The target is the peptidoglycan-associated lipoprotein of an Acidobacteriota bacterium.

Target sequence: MSLSELNAQAPLSNVFFDYDQAELLGPARATLQQNAEWLQRWSSTRIIVEGHCDERGTNEYNLGLGERRAQAVREYLTSLGIAAGRVTMVSKGEEEPVCTDETESCWTRNRRGNFIITAK

Starting nanobody, numbered sequentially along its chain: QVQLQESGGGVVGPGGSLRLACAFSGRDVIIDNVAWFRQTPGEERDFVAAINYSGRRISYGDFVEGRFTITRDNAKNTVNLQMNFLKPEDTADYYCAARELSRDGPSKTYWGQGTQVTVSS

The predicted pose of the binder on its target:
């Protein structure tokens, strides 16, 4: 299975954040525990964690918030036993939305940590 | 619930072209990745192409060799697969798959029913 196929299957689930926060709440931590289990099972894999924001705020502010979100995810994965060298952090700020409606339904989905597998 | 409908399949000669479409719909649906897979009877599905919401992350299966192009129209909730220079080995059922982002659990993948592409002389 190629990296393209693996990423298309998306075995690592996104985690979500509250408005203007980088804190990992209970649901996000539960998802990261499941993601860590997958990463332990497929121990040769490496990943990028992307931090994303909804569109409210400046691009510069949201790049910083995205960085803090990605950092929170990496730190939690490391606490679960995933080697830090397996995880690269990237902030996408508000520049890679998954919807563009100005509604809470859309905004809540854009406040997320996303996962890309970069080596298998 | 997410509904997916493929269209555009058919019969074409070698070297011909077809354009497949995957239309998706659903209430309160946020779809990030959409992918095309293909399957011939008795074989596992092959990855064809994938595109994310922005269209900036695109990938293709190795056998595509530059012959197919995936595009996405978010205003119409449609992903298209332009297939050029078709070969007999491209004959298969083509399926689209869409990954819905859900806050209430793991992301879910939805599959369409498929559209047949037949390449014959």
């Amino acid at each position: 299975m190629s990296l393209s196929e693996l990423n298309a299957q998306a075995p690592l689930s996104n985690v979500f954040f509250d408005y203007d926060q980088a804190e990992l709440l209970g649901p996000a931590r539960a998802t990261l525990q499941q993601n860590a289990e997958w990463l332990q099972r497929w121990s040769s894999t490496r990943i990028i964690v992307e931090g994303h924001c909804d569109e409210r705020g400046t691009n510069e502010y949201n790049l910083g918030l995205g960085e803090r979100r990605a950092q929170a995810v990496r730190e939690y994965l490391t606490s679960l036993g995933i080697a830090a060298g397996r995880v690269t952090m990237v902030s996408k700020g508000e520049e890679e939305p998954v919807c563009t409606d100005e509604t809470e339904s859309c905004w809540t989905r854009n406040r997320r940590g996303n996962f890309i597998i970069t080596a298998k | 619930q997410v509904q997916l409908q493929e269209s555009g399949g058919g019969v074409v000669g070698p070297g011909g072209s077809l354009r497949l479409a995957c239309a998706f719909s659903g209430r309160d649906v946020i779809i990030d990745n959409v992918a095309w897979f293909r399957q011939t009877p008795g074989e596992e599905r092959d990855f064809v192409a994938a595109i994310n919401y922005s269209g900036r992350r695109i990938s293709y299966g190795d056998f595509v060799e530059g012959r197919f192009t995936i595009t996405r129209d978010n205003a119409k909730n449609t992903v298209n697969l332009q297939m050029n220079f078709l070969k007999p080995e491209d004959t298969a059922d083509y399926y689209c798959a869409a990954r819905e982002l859900s806050r209430d659990g793991p992301s879910k993948t939805y599959w369409g029913q498929g559209t047949q592409v037949t390449v014959s002389s």

All structures and binding effects described here are computed predictions, not measurements.

## Candidate 1: Tyr53

The first swap changes tyrosine 53 to histidine in the binder's CDR2. In the starting design, which serves as the reference, this tyrosine rests against the target's Pro97, Val98 and Cys99.

Predicted binding is reduced. Histidine keeps Val98 and hydrogen-bonds to the Pro97 backbone, but no longer covers Cys99. Binder Asp32 also leaves target Val98, and binder Ser54 loses its hydrogen bond to target Glu96. The larger ring probably seats this region better, and it stays.

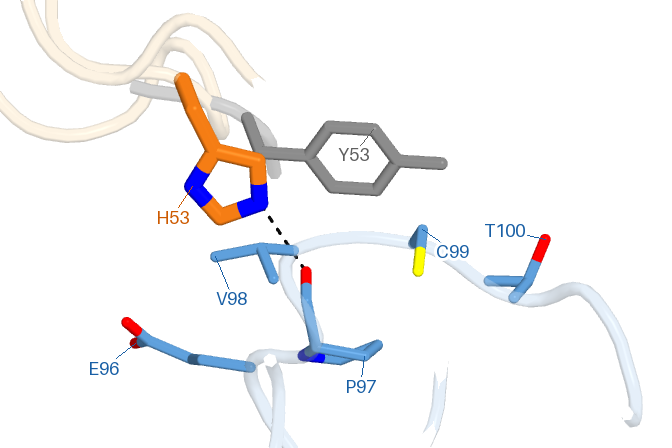
Tyrosine 53 to histidine beside target Pro97, Val98 and Cys99, with the old side chain gray, the new one orange and target residues blue. The close-ups each come from a single predicted structure, whose polar contacts are dashed; the description keeps to bonds found in a majority of the models.

## Candidate 2: Leu101

In CDR3, the swap is leucine 101 to lysine. The leucine lies against the target's Val98 and Arg112.

Predicted binding is greatly reduced, and the swap is dropped. The complex cannot be modelled reliably, but a positive charge plausibly fits poorly between a nonpolar valine and a positive arginine.

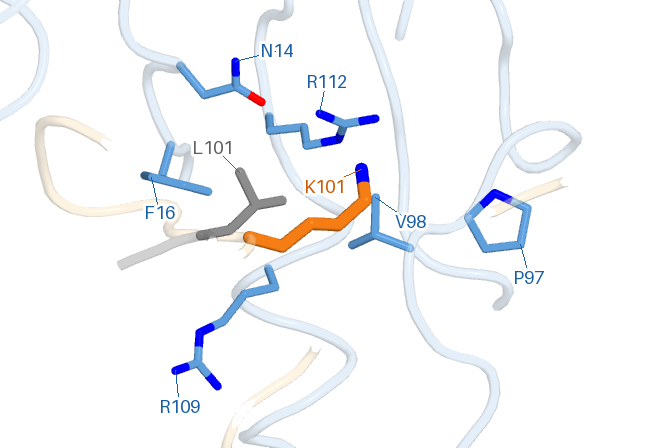
Leucine 101 to lysine, overlaid on the reference pose, near target Val98 and Arg112.

## Candidate 3: Arg99

Binder Arg99, also in CDR3, touches target Ala10 and hydrogen-bonds to the backbone of target Leu12. This candidate changes arginine 99 to tryptophan.

The result is a large reduction in predicted binding, with no dependable placement of the binder. A rigid, bulky ring may be unable to reach the backbone as a flexible arginine does. The reference stands.

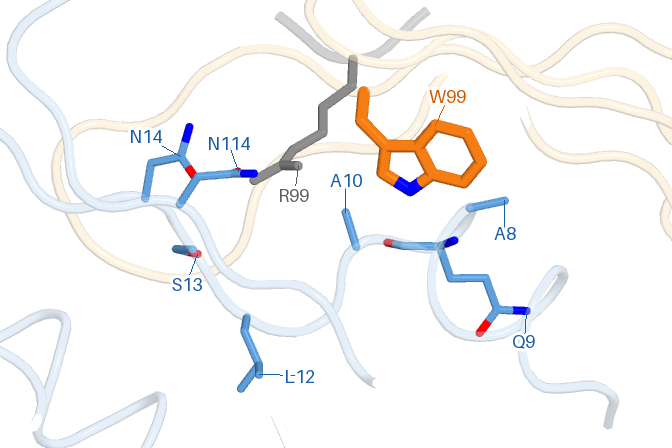
Arginine 99 to tryptophan near target Ala10 and Leu12.

## Candidate 4: Asp32 and Glu100

Two swaps come together: aspartate 32 to glutamine in CDR1 and glutamate 100 to tryptophan in CDR3. Asp32 touches target Val98 and forms a salt bridge with target Arg112, while Glu100 has no consistent partner.

The pair reduces predicted binding and is set aside. Its contacts are uncertain. Losing the negative charge facing Arg112 is a reasonable explanation, although the added tryptophan could also be responsible.

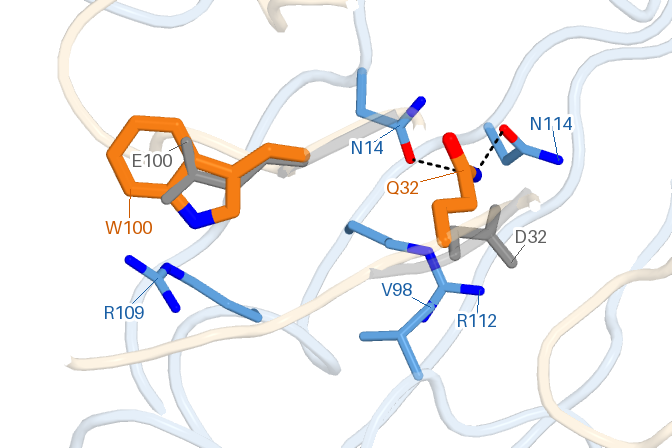
Aspartate 32 to glutamine and glutamate 100 to tryptophan, with target Val98, Arg109 and Arg112.

## Candidate 5: Arg56 and Arg57

This candidate changes arginine 56 to tyrosine and arginine 57 to asparagine in CDR2. Arg56 pairs with target Glu96 and hydrogen-bonds to the neighboring Glu95 backbone. Arg57 pairs with target Glu50 and leans on target Ile116.

Predicted binding is reduced, so both arginines stay. The modelled arrangement is too uncertain to read, but neutral side chains cannot form salt bridges, which probably matters on this acidic surface.

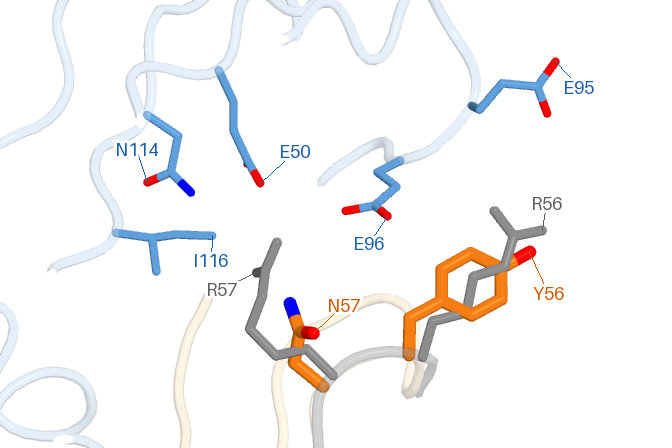
Arginine 56 to tyrosine and arginine 57 to asparagine, with target Glu50, Glu95 and Glu96.

## Candidate 6: Asp28 and Arg57

Here the swaps are aspartate 28 to asparagine in CDR1 and arginine 57 to tyrosine. Asp28 hydrogen-bonds to target Ser105 and forms a salt bridge with target Arg109. Arg57 meets target Glu50 and Ile116.

Together they reduce predicted binding, and neither is kept. Asn28 makes a backbone hydrogen bond with Arg109, Tyr57 hydrogen-bonds to target Lys92, and binder Arg99 sits close to the similarly charged target Arg112. The new hydrogen bonds apparently do not make up for the lost salt bridges.

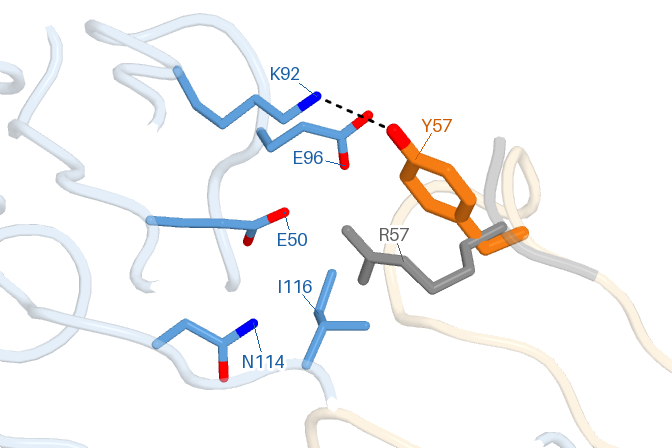
Arginine 57 to tyrosine among target Glu50, Lys92 and Ile116.

## Candidate 7: Ile30 and Asn33

Both swaps lie in CDR1: isoleucine 30 to valine and asparagine 33 to leucine. Ile30 nestles against target Val98, Cys99 and Arg109, whereas Asn33 makes no lasting contact.

Predicted binding is greatly improved, and this candidate becomes the reference. Val30 keeps the same partners, and Leu33 reaches target Ala8. Binder Glu100 gains a salt bridge with target Arg109, though binder Arg99 now lies near target Arg112. The new nonpolar contact is an appealing explanation, but neither swap is tested alone.

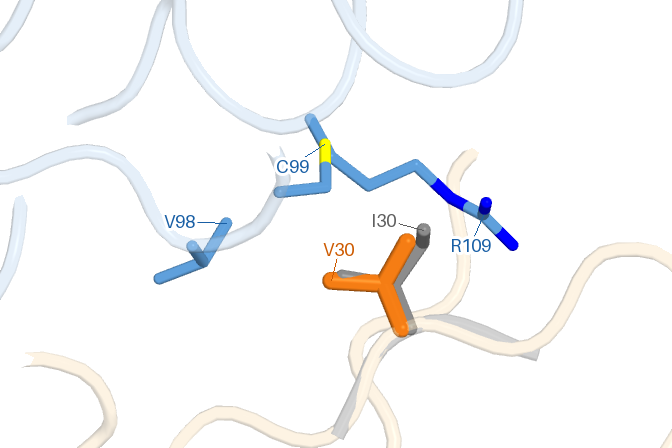
Isoleucine 30 to valine beside target Val98, Cys99 and Arg109.

## Candidate 8: Asp28 and Arg57

Aspartate 28 to asparagine is now combined with arginine 57 to glutamate. In the reference, Asp28 engages target Ser105 and Arg109. Arg57 contacts target Glu50 and Ile116, with the target's positive Lys92 nearby.

Predicted binding is reduced, leaving the reference in place. Asn28 retains only the backbone hydrogen bond with Arg109, and Glu57 finds no stable partner. Both positions lose their salt bridges, which likely outweighs any relief of repulsion from Lys92.

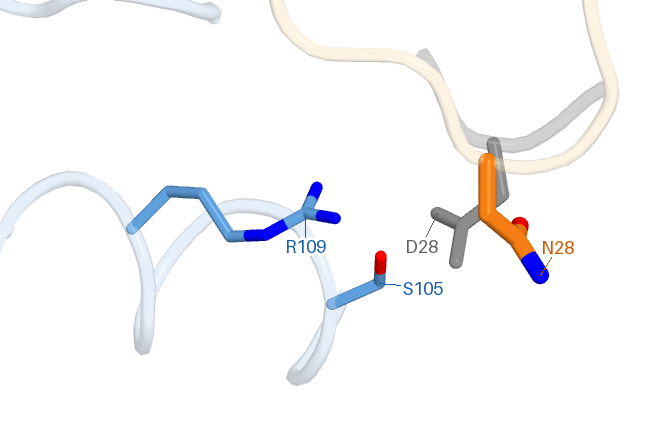
Aspartate 28 to asparagine with target Ser105 and Arg109.

## Candidate 9: Arg57 and Leu101

This candidate joins arginine 57 to glutamate with leucine 101 to phenylalanine. Arg57 bridges to target Glu50. Leu101 fits among target Asn14, Val98 and Arg112, and makes a backbone hydrogen bond with target Arg109.

A large reduction in predicted binding follows, and both swaps are discarded. No trustworthy structure emerges. Glutamate may repel Glu50 and phenylalanine may crowd the leucine's site, but their effects cannot be separated.

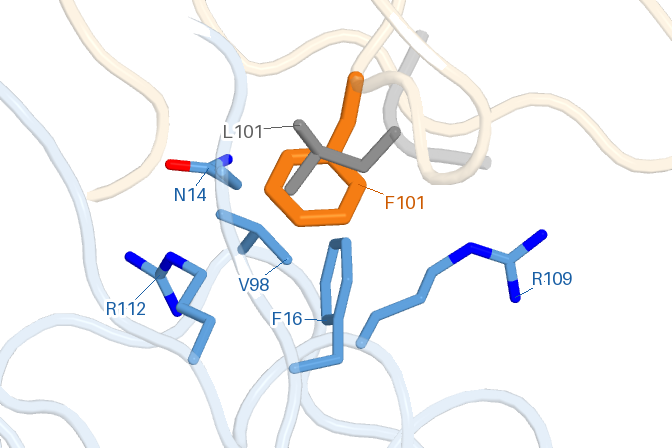
Leucine 101 to phenylalanine among target Asn14, Val98 and Arg112.

## Candidate 10: Pro106

The swap is proline 106 to histidine in CDR3, where the proline only grazes target Ser13 and Gln34.

Predicted binding is reduced, so proline stays. His106 hydrogen-bonds to Ser13, and binder Phe37, Asn52 and Tyr53 gain contacts. However, binder Phe47, Tyr53 and Arg57 lose their packing against target Ala8, Pro97 and Ile116, respectively. Replacing the rigid proline may shift the whole binder at a net cost.

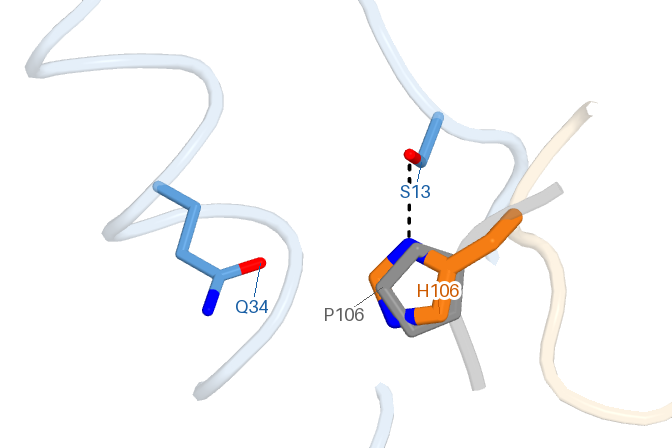
Proline 106 to histidine near target Ser13 and Gln34.

## Candidate 11: Leu33 and Asn52

The swaps are leucine 33 to phenylalanine and, in CDR2, asparagine 52 to lysine. Leu33 rests on target Ala8, and Asn52 just brushes target Glu96.

Predicted binding is sharply reduced, and the reference holds. Although lysine near a glutamate looks attractive, the binder has no well-defined position. Either larger side chain might exceed the available space.

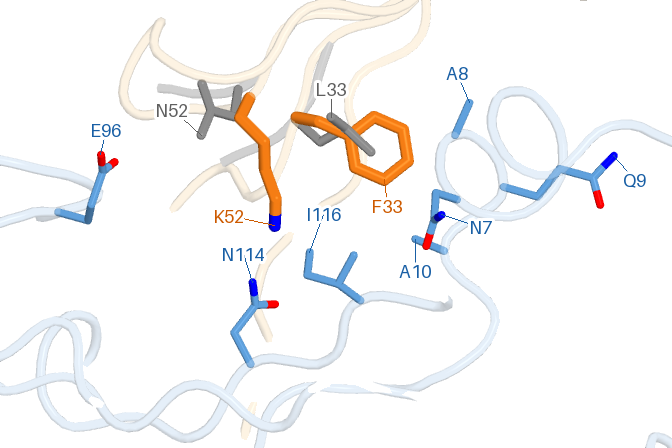
Leucine 33 to phenylalanine and asparagine 52 to lysine, overlaid on the reference pose, near target Ala8 and Glu96.

## Candidate 12: Val30 and Arg57

Next come valine 30 to tyrosine and arginine 57 to tyrosine. Val30 touches target Val98, Cys99 and Arg109, while Arg57 engages target Glu50 and Ile116.

The combination reduces predicted binding and is dropped. Tyr30 gains target Ser105 and Cys106 but leaves Val98, and Tyr57 merely skims target Ser4 and Asn7. Binder Asp28 loses its bonds to Arg109, perhaps displaced by the nearby ring. The missing salt bridges at positions 28 and 57 are a likely cost.

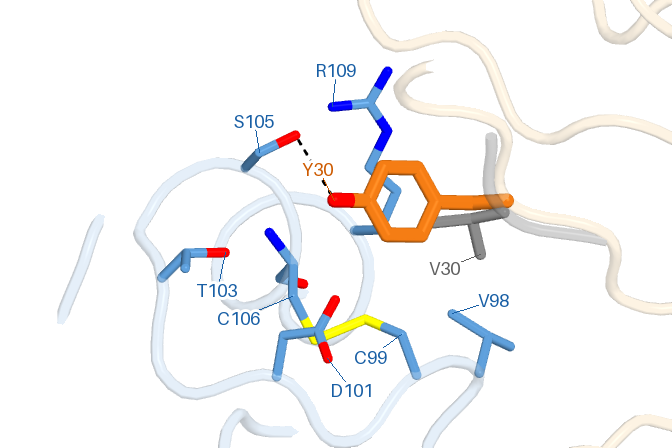
Valine 30 to tyrosine with target Val98, Cys99, Ser105, Cys106 and Arg109.

## Candidate 13: Ala35 and Arg56

This candidate changes alanine 35 to valine in CDR1 and arginine 56 to glutamine. Ala35 has only a glancing contact with target Ala8, and Arg56 forms a salt bridge with target Glu96.

Predicted binding is greatly reduced, and neither swap survives. Val35 settles against Ala8, but Gln56 hardly reaches Glu96, and binder Ser54 loses its hydrogen bond to that glutamate. The weakened hold on Glu96 is the likelier cause, though valine may contribute.

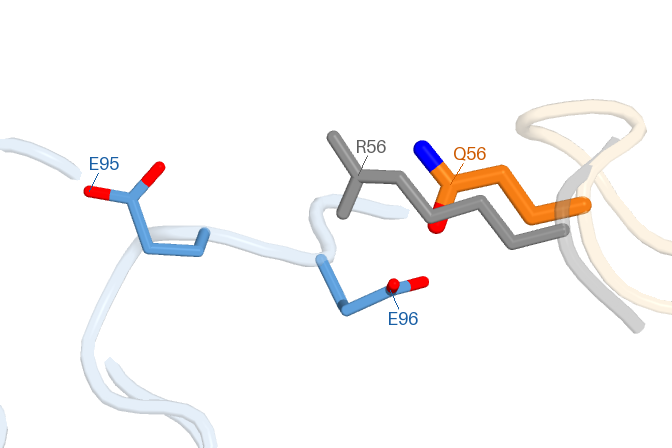
Arginine 56 to glutamine beside target Glu95 and Glu96.

## Candidate 14: Asp28

A single swap, aspartate 28 to lysine, reverses the charge of the residue that bonds with target Ser105 and Arg109.

It reduces predicted binding, so aspartate remains. Lys28 makes only faint contact with Arg109, and binder Glu100 also loses its salt bridge to that arginine. As the asparagine candidates suggest, this site seems to prefer a negative charge.

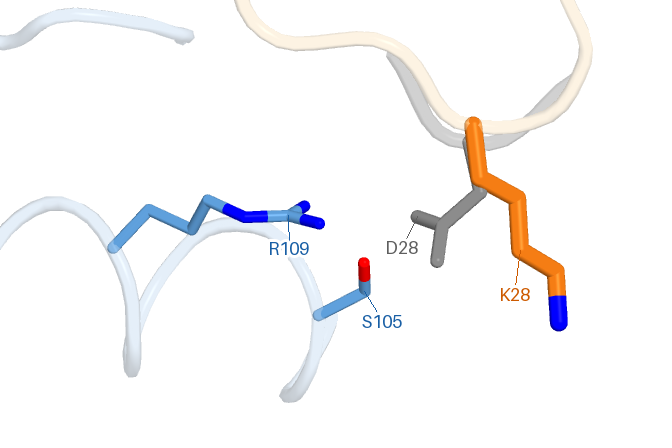
Aspartate 28 to lysine near target Ser105 and Arg109.

## Candidate 15: Asp28 and Ile31

Within CDR1, aspartate 28 to threonine accompanies isoleucine 31 to valine. Asp28 holds target Ser105 and Arg109, while Ile31 lightly touches target Val98.

Predicted binding is reduced, and the pair is left behind. Thr28 scarcely meets the aspartate's partners, and Val31 has no regular contact. Binder Arg103 gains a hydrogen bond to target Thr108, but binder Arg57 and Glu100 lose their salt bridges. Lost charge pairing again offers a plausible reason.

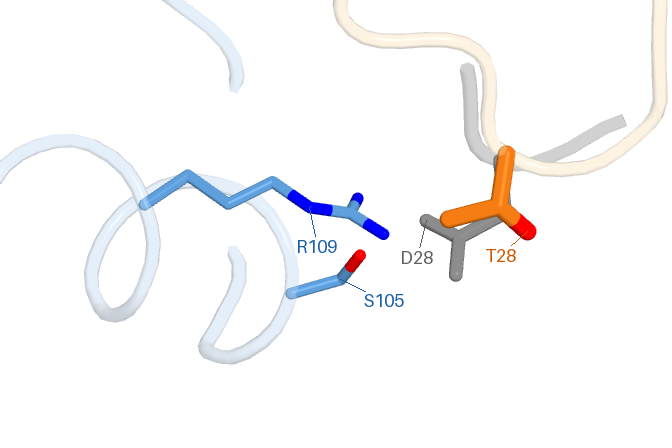
Aspartate 28 to threonine beside target Ser105 and Arg109.

## Candidate 16: Ser102 and Arg103

The swaps are serine 102 to leucine and arginine 103 to proline in CDR3. Ser102 grazes target Phe16. Arg103 lies against target Thr108 and Arg109, bringing like charges close together.

Predicted binding is improved, making this the new reference. Leu102 still only grazes Phe16, while Pro103 fits against Phe16, Thr108 and Arg109. Binder Glu100 loses its salt bridge, and binder Arg99 is no longer close to target Arg112. Less repulsion and a stiffer loop may explain the gain, which belongs to the pair.

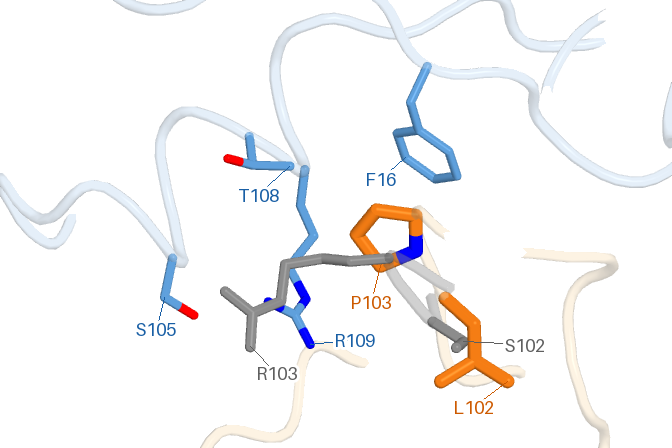
Serine 102 to leucine and arginine 103 to proline, with target Phe16, Thr108 and Arg109.

## Candidate 17: Ser107

Farther along CDR3, the swap is serine 107 to aspartate. The serine makes a backbone hydrogen bond with target Ser13.

The swap improves predicted binding and joins the reference. Asp107 keeps that bond, sits against target Ser13 and Asn14, and hydrogen-bonds to both the backbone and side chain of Asn14. A carboxylate is a good hydrogen-bond acceptor, which probably suits this polar loop. The gain comes even though binder Arg99 is again near target Arg112.

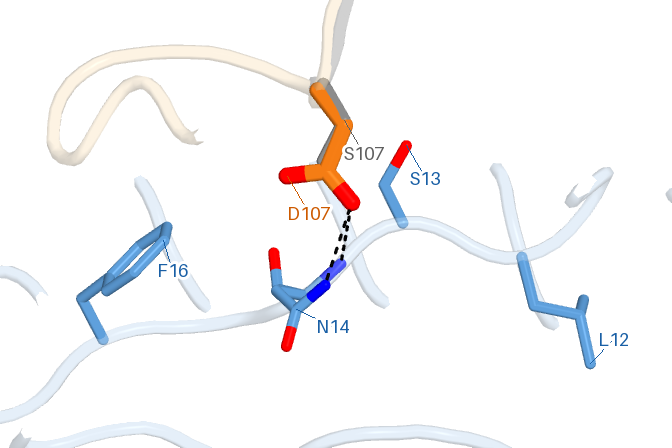
Serine 107 to aspartate beside target Ser13 and Asn14.

## Candidate 18: Leu101

This candidate changes leucine 101 to valine. In the current reference, the leucine contacts target Asn14, Phe16 and Val98, with a backbone hydrogen bond to target Arg109.

Predicted binding is greatly reduced, so leucine stays. Val101 keeps most of these contacts and leans on Arg109, but loses Asn14. Binder Arg99 shifts its hydrogen bond from the backbone of target Leu12 to that of Ala10. The shorter side chain may underfill the site, though these modest changes do not fully explain so large an effect.

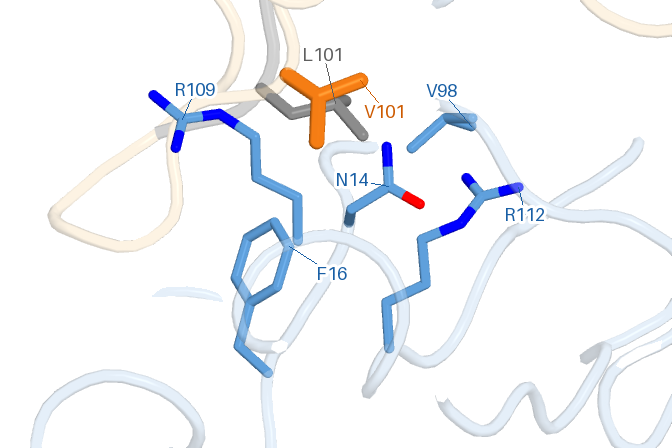
Leucine 101 to valine among target Asn14, Phe16, Val98 and Arg109.

## The resulting design

The best design is candidate 17, with predicted binding greatly improved over the start and a confidently modelled interface. It carries isoleucine 30 to valine, asparagine 33 to leucine, serine 102 to leucine, arginine 103 to proline and serine 107 to aspartate.

Final sequence: QVQLQESGGGVVGPGGSLRLACAFSGRDVVIDLVAWFRQTPGEERDFVAAINYSGRRISYGDFVEGRFTITRDNAKNTVNLQMNFLKPEDTADYYCAARELLPDGPDKTYWGQGTQVTVSS

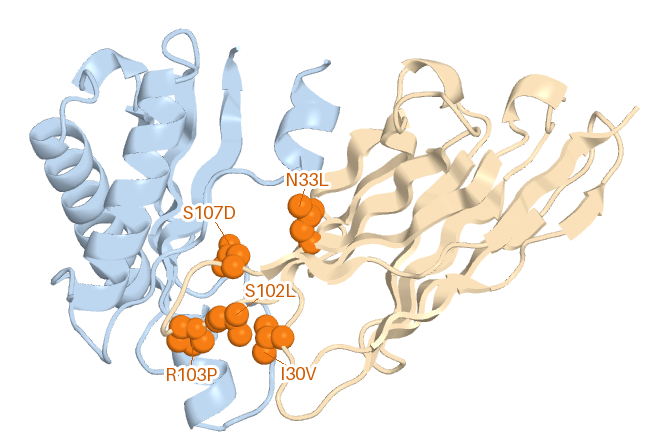
The final complex, with the target pale blue, the binder pale orange and side chains that differ from the start as orange spheres.

## What this target wants

The predictions favor matched charges: binder Asp28 and Asp32 facing target Arg109 and Arg112, and binder Arg56 and Arg57 facing target Glu96 and Glu50. Of these positions, only 28 is tested alone. They also favor binder Arg99 and Asp107 as hydrogen-bonding partners for the target loop around Leu12 and Asn14.

Nonpolar contacts appear to depend on size. The preferred binder has Leu101 and Tyr53 against target Val98. On the evidence of paired swaps, it also has a compact Val30 there, Leu33 on target Ala8, and Leu102 with Pro103 near target Phe16.

The predictions argue against neutralizing or reversing those matched charges, putting tryptophan at 99 or histidine at 53 or 106, and changing the size or charge of Leu101. They favor swaps that add contacts while leaving these anchors in place.